# Substitutions in a minibinder against Escherichia coli YijO

The binder covers a patch of helices and loops on the AraC/XylS-type helix-turn-helix domain of YijO, an uncharacterized Escherichia coli transcriptional regulator. Alanines and leucines form the patch's nonpolar part, with charged and aromatic side chains alongside.

Target sequence: EAIRDYIDERYASALTRESVAQAFYISPNYLSHLFQKTGAIGFNEYLNHTRLEHAKTLLKGYDLKVKEVAHACGFVDSNYFCRLFRKNTERSPSEYRRQ

Starting 94-residue binder: SKELEEKAKKFAEENAEEIAKLLKEFLKEVIASKEEVKNPYDLQQMFIEYFVNNSSKKLDKEEIKRNLQIAFTKFSPNVMFIAIIEVQRAKAAQ

Folding the sequences together gives this model.
């Protein structure tokens, strides 16, 4: 719960398994264990899900470029963002915006 | 907690005009500065400090910070994302 709240506040920053583990004084391996034990998804999946959910609100609500949305949400590579977005929504960011 | 979220929501609603005014002034300063802000979370933390230092409110500074952090995270999640993009666009036009 506390770890997920921490991620929910900071997902747009350069957040890593290592930096989160350091903030909670635990090892990265133990952090991964906690995600497996308490949730159906791992750390990276949770982070990406949170980032993608926020990207959806930006895509439909504002006149923003896909690249700008990706970077604002914490994705370094906008091509990776687009692939991940399509994998999770079955639509490209541009297609999602039009619906 | 729900109590903290309700307090933050009330704070944001009661101070919406001052928050908007100070955010506009803050963003002008960020655009004019040479400092690059990399993400909306960093911009948010910078604005929270700016608000605390420039607000006429006599509330506890730590309470103000907590309320704004929750408000921008839970109740106005798009504000800093739009702000960082607008800052980046304005700097690129220089």
């Amino acid at each position: 719960e506390a770890i997920r709240d921490y991620i929910d506040e900071r997902y747009a920053s350069a957040l890593t398994r290592e930096s989160v583990a350091q903030a909670f004084y635990i090892s990265p391996n133990y952090l991964s264990h906690l995600f497996q034990k308490t949730g159906a998804i791992g750390f990276n999946e949770y982070l990406n899900h949170t980032r993608l959910e926020h990207a959806k609100t930006l895509l439909k609500g504002y006149d923003l470029k896909v690249k700008e949305v990706a970077h604002a949400c914490g994705f370094v590579d906008s091509n990776y963002f687009c692939r991940l977005f399509r994998k999770n929504t079955e639509r490209s960011p541009s297609e999602y915006r039009r619906q | 907690s729900k109590e903290l979220e309700e307090k933050a929501k009330k704070f944001a609603e009661e101070n919406a005009e001052e928050i908007a005014k100070l955010l506009k002034e803050f963003l002008k300063e960020v655009i004019a500065s040479k400092e690059e802000v990399k993400n909306p979370y960093d911009l948010q933390q910078m604005f929270i400090e700016y608000f605390v230092n420039n607000s006429s409110k006599k509330l506890d500074k730590e309470e103000i910070k907590r309320n704004l952090q929750i408000a921008f995270t839970k109740f106005s999640p798009n504000v800093m994302f739009i702000a960082i993009i607008e800052v980046q666009r304005a700097k690129a036009a220089q």

The start of binder helix 2 lies against the target's Glu9 to Ser13, while helix 4 covers target residues between His54 and Cys73. All structures and outcomes here are computed predictions, not measurements. Each variant is built on and compared with the parent sequence, the best design so far.

## Asn39 to Leu and Phe81 to Gln

This variant is expected to be a weaker binder. Binder Leu39 trades target Ala12 for Ala14. Gln81 hydrogen-bonds to target Tyr11 and the Ala72 backbone, but loses the phenyl ring's contacts with Ala12, His54 and Cys73. Nearby, binder Asn78 loses hydrogen bonds too. Either substitution could be responsible.

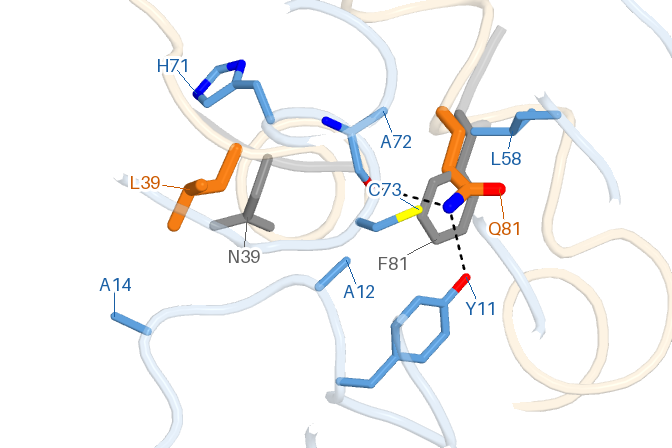
Phe81 to Gln and Asn39 to Leu, with old side chains gray, new ones orange, and target residues including Tyr11, Ala14 and Ala72 blue. Each close-up shows one of several predicted models, with close polar atoms joined by dashes; the text counts only contacts that most of the models share.

## Tyr41 to Lys

Lysine here is predicted to be very harmful. The binder's tyrosine rests against target Glu9, Arg10 and Ser13 and hydrogen-bonds to Arg10, whereas the variant cannot be placed reliably. Losing the ring and bringing a positive charge near Arg10 may both contribute.

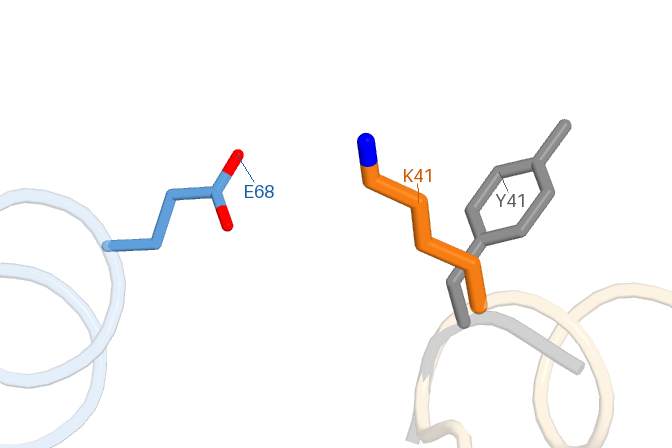
Tyr41 to Lys near target Glu68, with the old binder overlaid on the new pose.

## Gln69 to Arg and Ile84 to Trp

The modelled interaction gets much stronger. Binder Gln69 only grazes target Glu9, but the longer, positive arginine forms a salt bridge with it. Likewise, Ile84 hardly reaches target Ala72, while the broad tryptophan ring lies against it. Their separate contributions are unknown, and both enter the parent sequence.

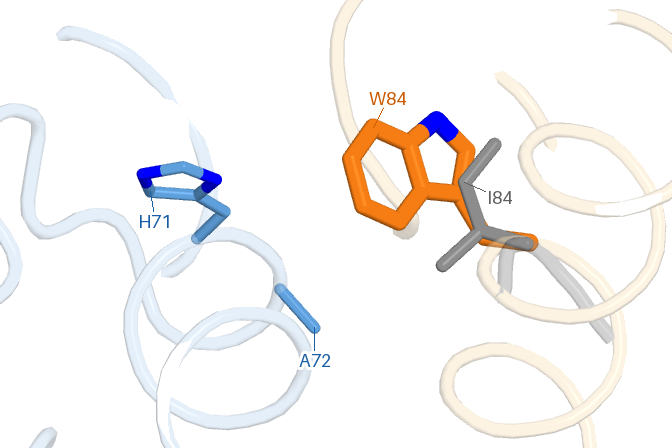
Ile84 to Trp beside target His71 and Ala72.

## Pro40 to Val and Arg69 to His

Together these are predicted to destabilize the complex severely, leaving no dependable binding mode. In the parent, Pro40 touches target Ala12 and Ala72, and Arg69 pairs with Glu9. Valine lacks proline's backbone constraint, and histidine is shorter than arginine and mostly neutral, so either could be at fault.

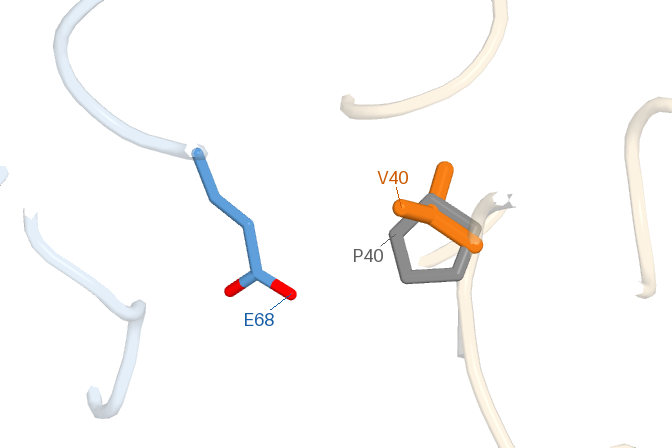
Pro40 to Val near target Glu68, with the old binder superimposed on the new pose.

## Asn78 to Val

A much weaker binder is expected. Asn78, at the start of binder helix 4, hydrogen-bonds to target His54, Thr57 and Tyr62 and touches Leu58. Valine keeps only a nonpolar contact with Tyr62, suggesting that the polar group matters in this parent.

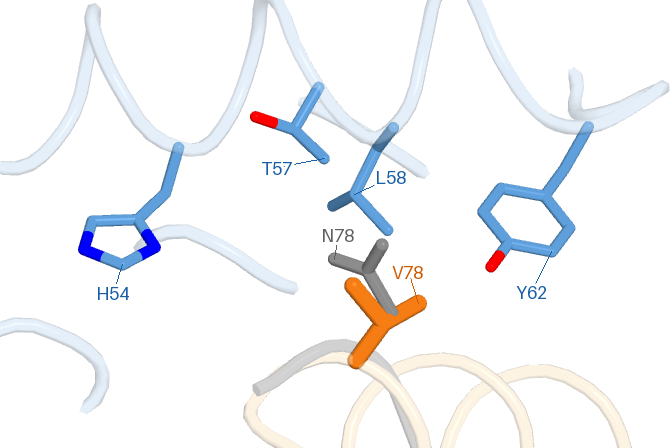
Asn78 to Val among target His54, Thr57, Leu58 and Tyr62.

## Arg89 to Trp

This substitution is predicted to be highly harmful. Binder Arg89 forms a salt bridge with target Glu68 and a hydrogen bond to the Asp63 backbone. A bulky, neutral ring cannot replace that charge pairing, which may be why the variant's position becomes uncertain.

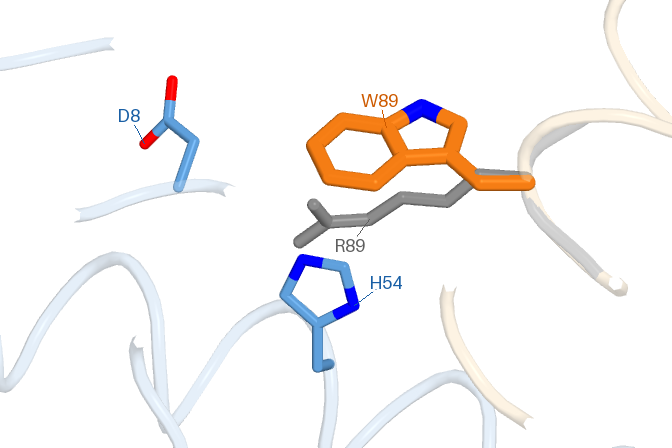
Arg89 to Trp near target Asp8 and His54, with the old binder laid over the new pose.

## Tyr41 to Trp

The modelled interaction becomes far weaker. Binder Trp41 touches target Glu9, Arg10 and Ser13, but the hydrogen bond to Arg10 is gone. The site seems to need more than an aromatic surface, perhaps tyrosine's hydroxyl.

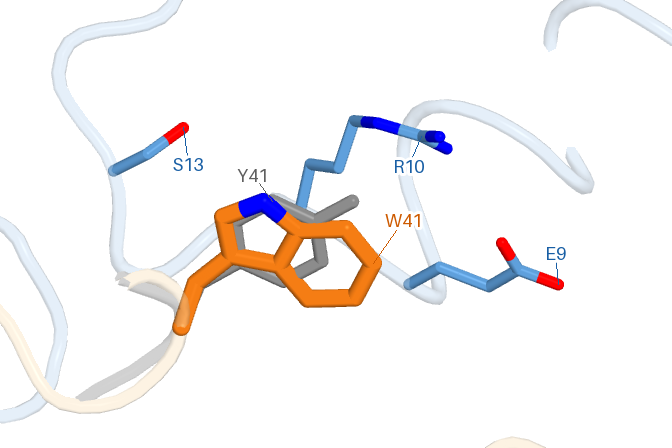
Tyr41 to Trp against target Glu9, Arg10 and Ser13.

## Asn78 to Asp

Aspartate is predicted to stabilize the complex. It keeps asparagine's shape and its hydrogen bonds to target His54 and Tyr62, though not to Thr57. Elsewhere, binder Tyr41 gains contact with target Ser13, and binder Ile82 with target Leu64. A carboxylate may accept hydrogen bonds better, and negative charge generally suits the start of a helix. Asp78 is carried forward.

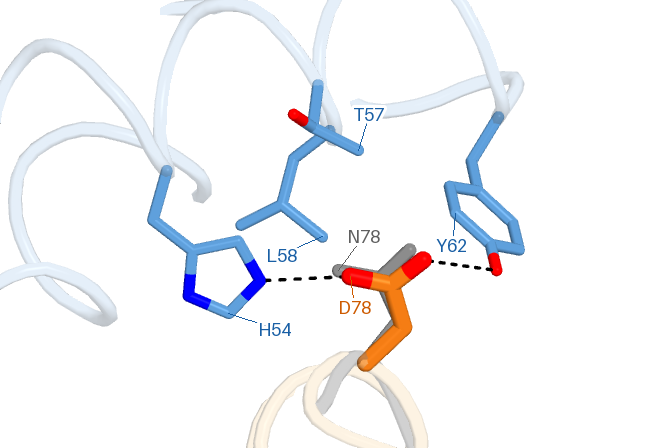
Asn78 to Asp with target His54, Thr57, Leu58 and Tyr62.

## Phe81 to Tyr and Ile82 to Val

This variant is expected to bind much more weakly. Binder Tyr81 gains a hydrogen bond to target Tyr11 but loses Cys73, and the shorter Val82 keeps target Tyr62 but loses Leu64. The cost could come from burying a hydroxyl, from thinner packing, or from both.

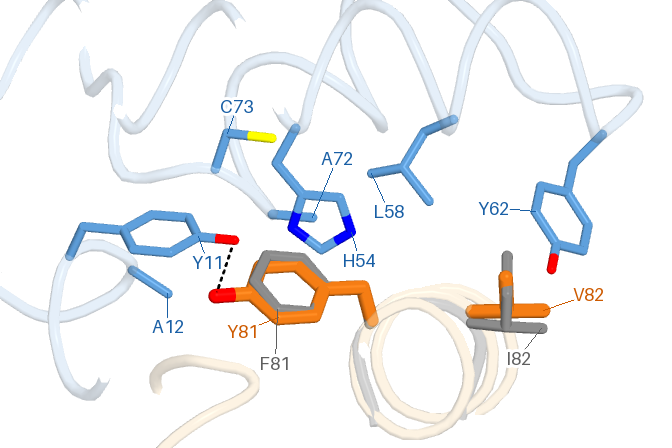
Phe81 to Tyr and Ile82 to Val, with target residues including Tyr11, Tyr62 and Cys73.

## Ile85 to Val

The substitution is predicted to destabilize the complex greatly. Binder Ile85 fits against target Leu64, Glu68 and Ala72, and with valine no reliable arrangement emerges. Only one carbon is removed, so the fit here is probably exacting.

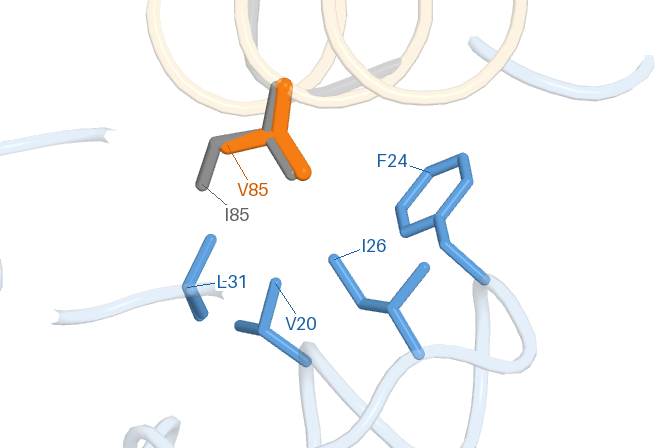
Ile85 to Val near target Val20, Phe24, Ile26 and Leu31, with the old binder overlaid on the new pose.

## Tyr41 to Pro and Trp84 to Met

The modelled interaction weakens sharply, and the binder's placement is uncertain. Proline removes the side chain that hydrogen-bonds to target Arg10, while methionine replaces the ring lying on target His71 and Ala72. The two effects cannot be separated.

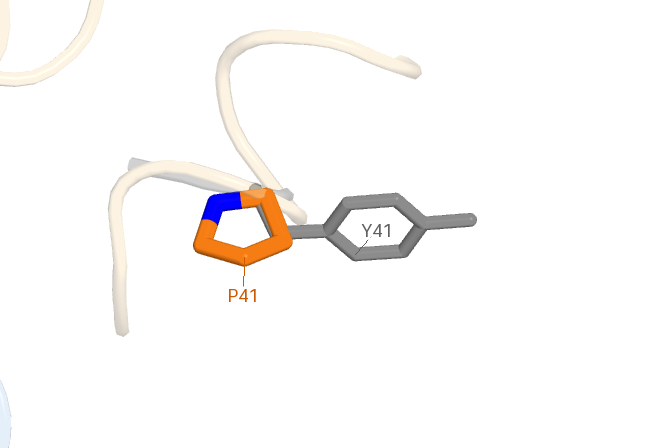
Tyr41 to Pro, with the old binder laid over the new pose and no target residue close enough to draw.

## Asp78 to His

Histidine is predicted to be very harmful in this parent. It still hydrogen-bonds to target His54 but no longer to Tyr62, and binder Phe81 loses its contact with His54. The larger side chain may crowd an area it shares with Phe81.

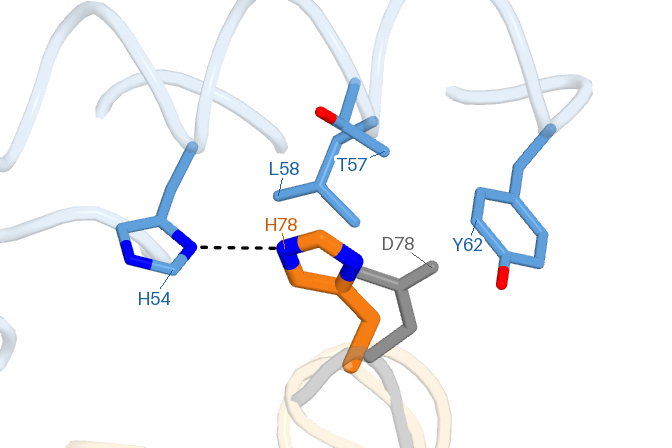
Asp78 to His among target His54, Thr57, Leu58 and Tyr62.

## Ile82 to His

The expected result is a far weaker binder, with no trustworthy docking geometry. Binder Ile82 sits against target Tyr62 and Leu64, largely hydrophobic partners that probably suit an aliphatic side chain better than a polar ring.

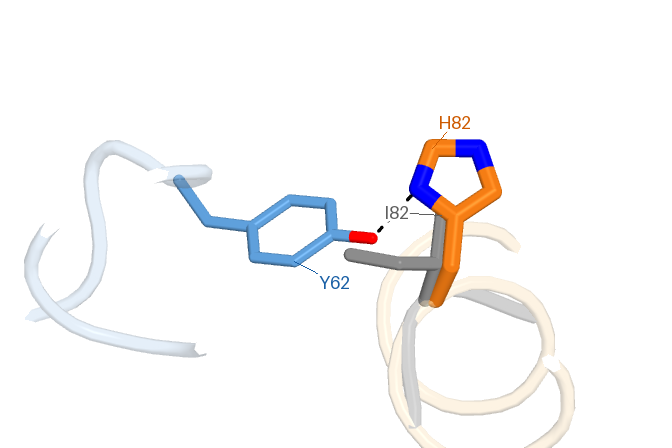
Ile82 to His near target Tyr62, with the old binder superimposed on the new pose.

## Phe81 to Pro

The modelled interaction gets stronger. Binder Phe81 touches target Tyr11, Ala12, His54, Leu58, Ala72 and Cys73, whereas proline keeps only Leu58. Binder Ile82 now also reaches Leu58, and Asp78 loses its hydrogen bond to target His54. These contacts do not explain the gain, though proline might stiffen the first turn of helix 4. Pro81 joins the parent sequence.

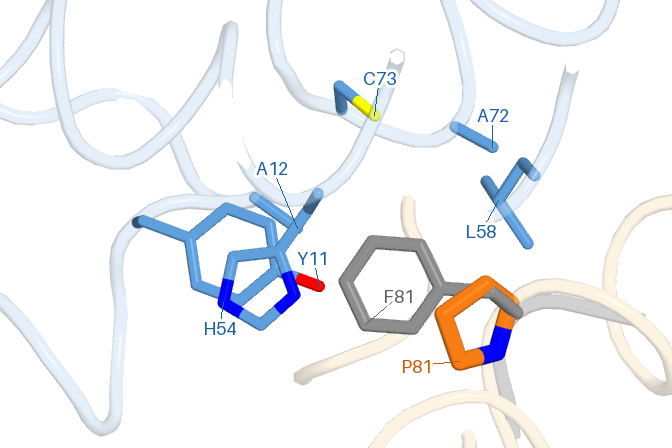
Phe81 to Pro, with target residues including Tyr11, His54, Leu58 and Ala72.

## Ser56 to Lys

This substitution is predicted to be harmless, with no clear benefit. Position 56 lies in a binder loop, where neither side chain makes lasting contact with the target. The parent keeps serine.

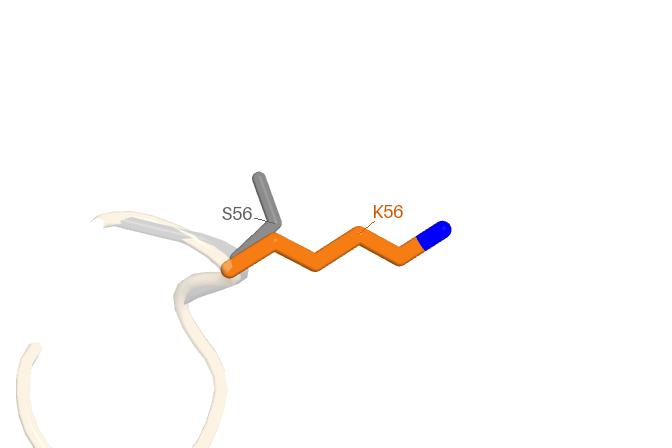
Ser56 to Lys, with no target residue near enough to show.

## Asp78 to His alongside Pro81

The modelled interaction stays about the same. Binder His78 touches target Tyr62 but lacks aspartate's hydrogen bond to it and its contact with Leu58. The same substitution is very costly beside Phe81, so the smaller proline may leave room for histidine: a result at one position can depend on its neighbours. Asp78 stays.

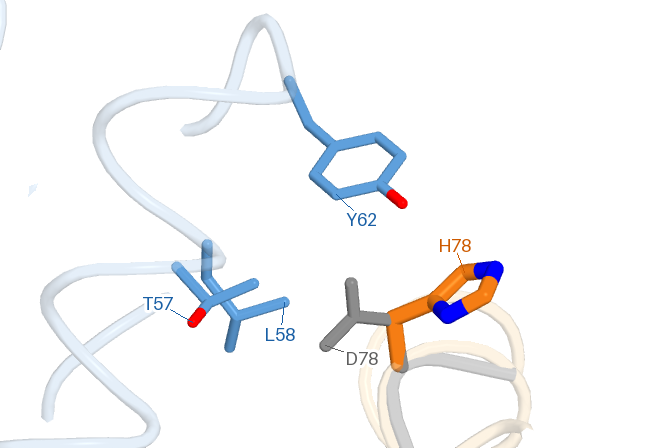
Asp78 to His beside target Thr57, Leu58 and Tyr62.

## Tyr41 to Gln

Glutamine is expected to give a weaker binder. It lies along target Glu9 to Ala12 and hydrogen-bonds to the Ala12 backbone, but gives up the Ser13 contact and the bond to Arg10. A flexible amide apparently makes an incomplete substitute for the phenol ring.

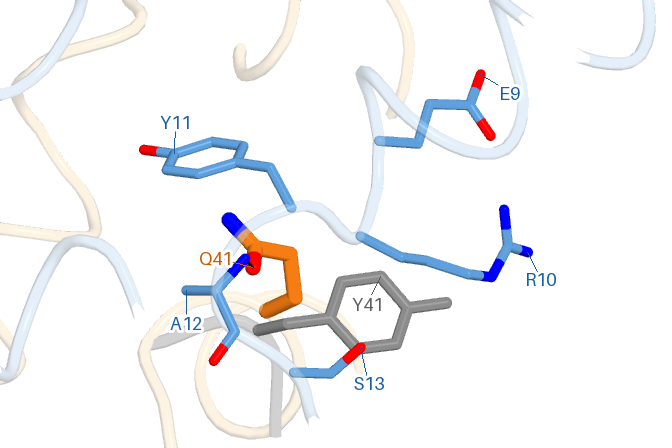
Tyr41 to Gln along target Glu9 to Ser13.

## Ile85 to Arg

Arginine is predicted to destabilize the complex badly, leaving the binding mode unresolved. Although target Glu68 offers an opposite charge, the long polar side chain probably fits poorly where binder Ile85 meets target Leu64 and Ala72.

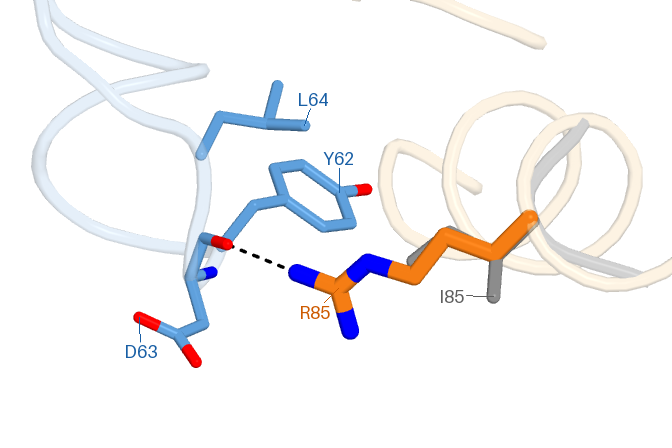
Ile85 to Arg near target Tyr62, Asp63 and Leu64, with the old binder overlaid on the new pose.

## Arg69 to Tyr and Ile85 to Leu

The pair is predicted to be harmful. Binder Tyr69 replaces the salt bridge to target Glu9 with hydrogen bonds to Glu9 and Arg10. Leu85 keeps isoleucine's partners, but binder Arg89 loses its bond to the target's Asp63 backbone. Lost charge or altered branching could each account for the result.

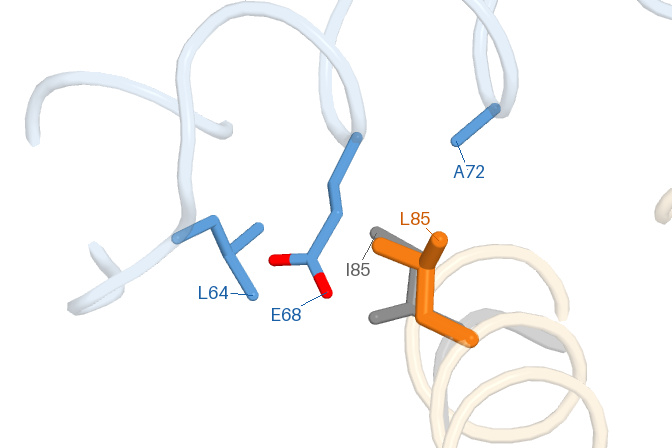
Ile85 to Leu against target Leu64, Glu68 and Ala72.

## The final design

The best design carries Gln69 to Arg, Asn78 to Asp, Phe81 to Pro and Ile84 to Trp. Its interface is confidently predicted, and it is expected to be a much stronger binder than the start.

Final sequence: SKELEEKAKKFAEENAEEIAKLLKEFLKEVIASKEEVKNPYDLQQMFIEYFVNNSSKKLDKEEIKRNLRIAFTKFSPDVMPIAWIEVQRAKAAQ

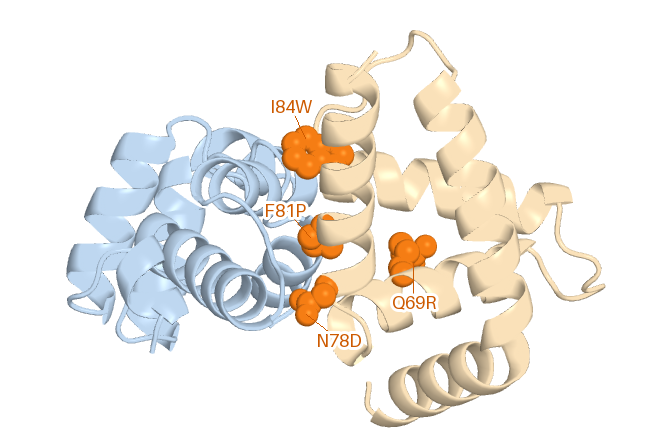
The final complex, with the target pale blue, the binder pale orange and side chains that differ from the start as orange spheres.

## What this target wants from a binder

The predictions favor close nonpolar packing supported by charge pairs. Binder Ile82 and Ile85 cover target Leu58, Tyr62, Leu64 and Ala72, while Trp84 lies on His71 and Ala72. Arginines at binder positions 69 and 89 pair with target Glu9 and Glu68. At binder position 41, tyrosine is preferred, offering both a ring and a hydrogen bond to target Arg10. Early in helix 4, the favored residues are aspartate at 78, bonding to target Tyr62, and a compact proline at 81.

The predictions argue against replacing Tyr41, shortening or charging Ile85, or putting valine at 78, histidine at 82 or tryptophan at 89. Histidine at 78 is tolerated with Pro81 but is best avoided beside Phe81.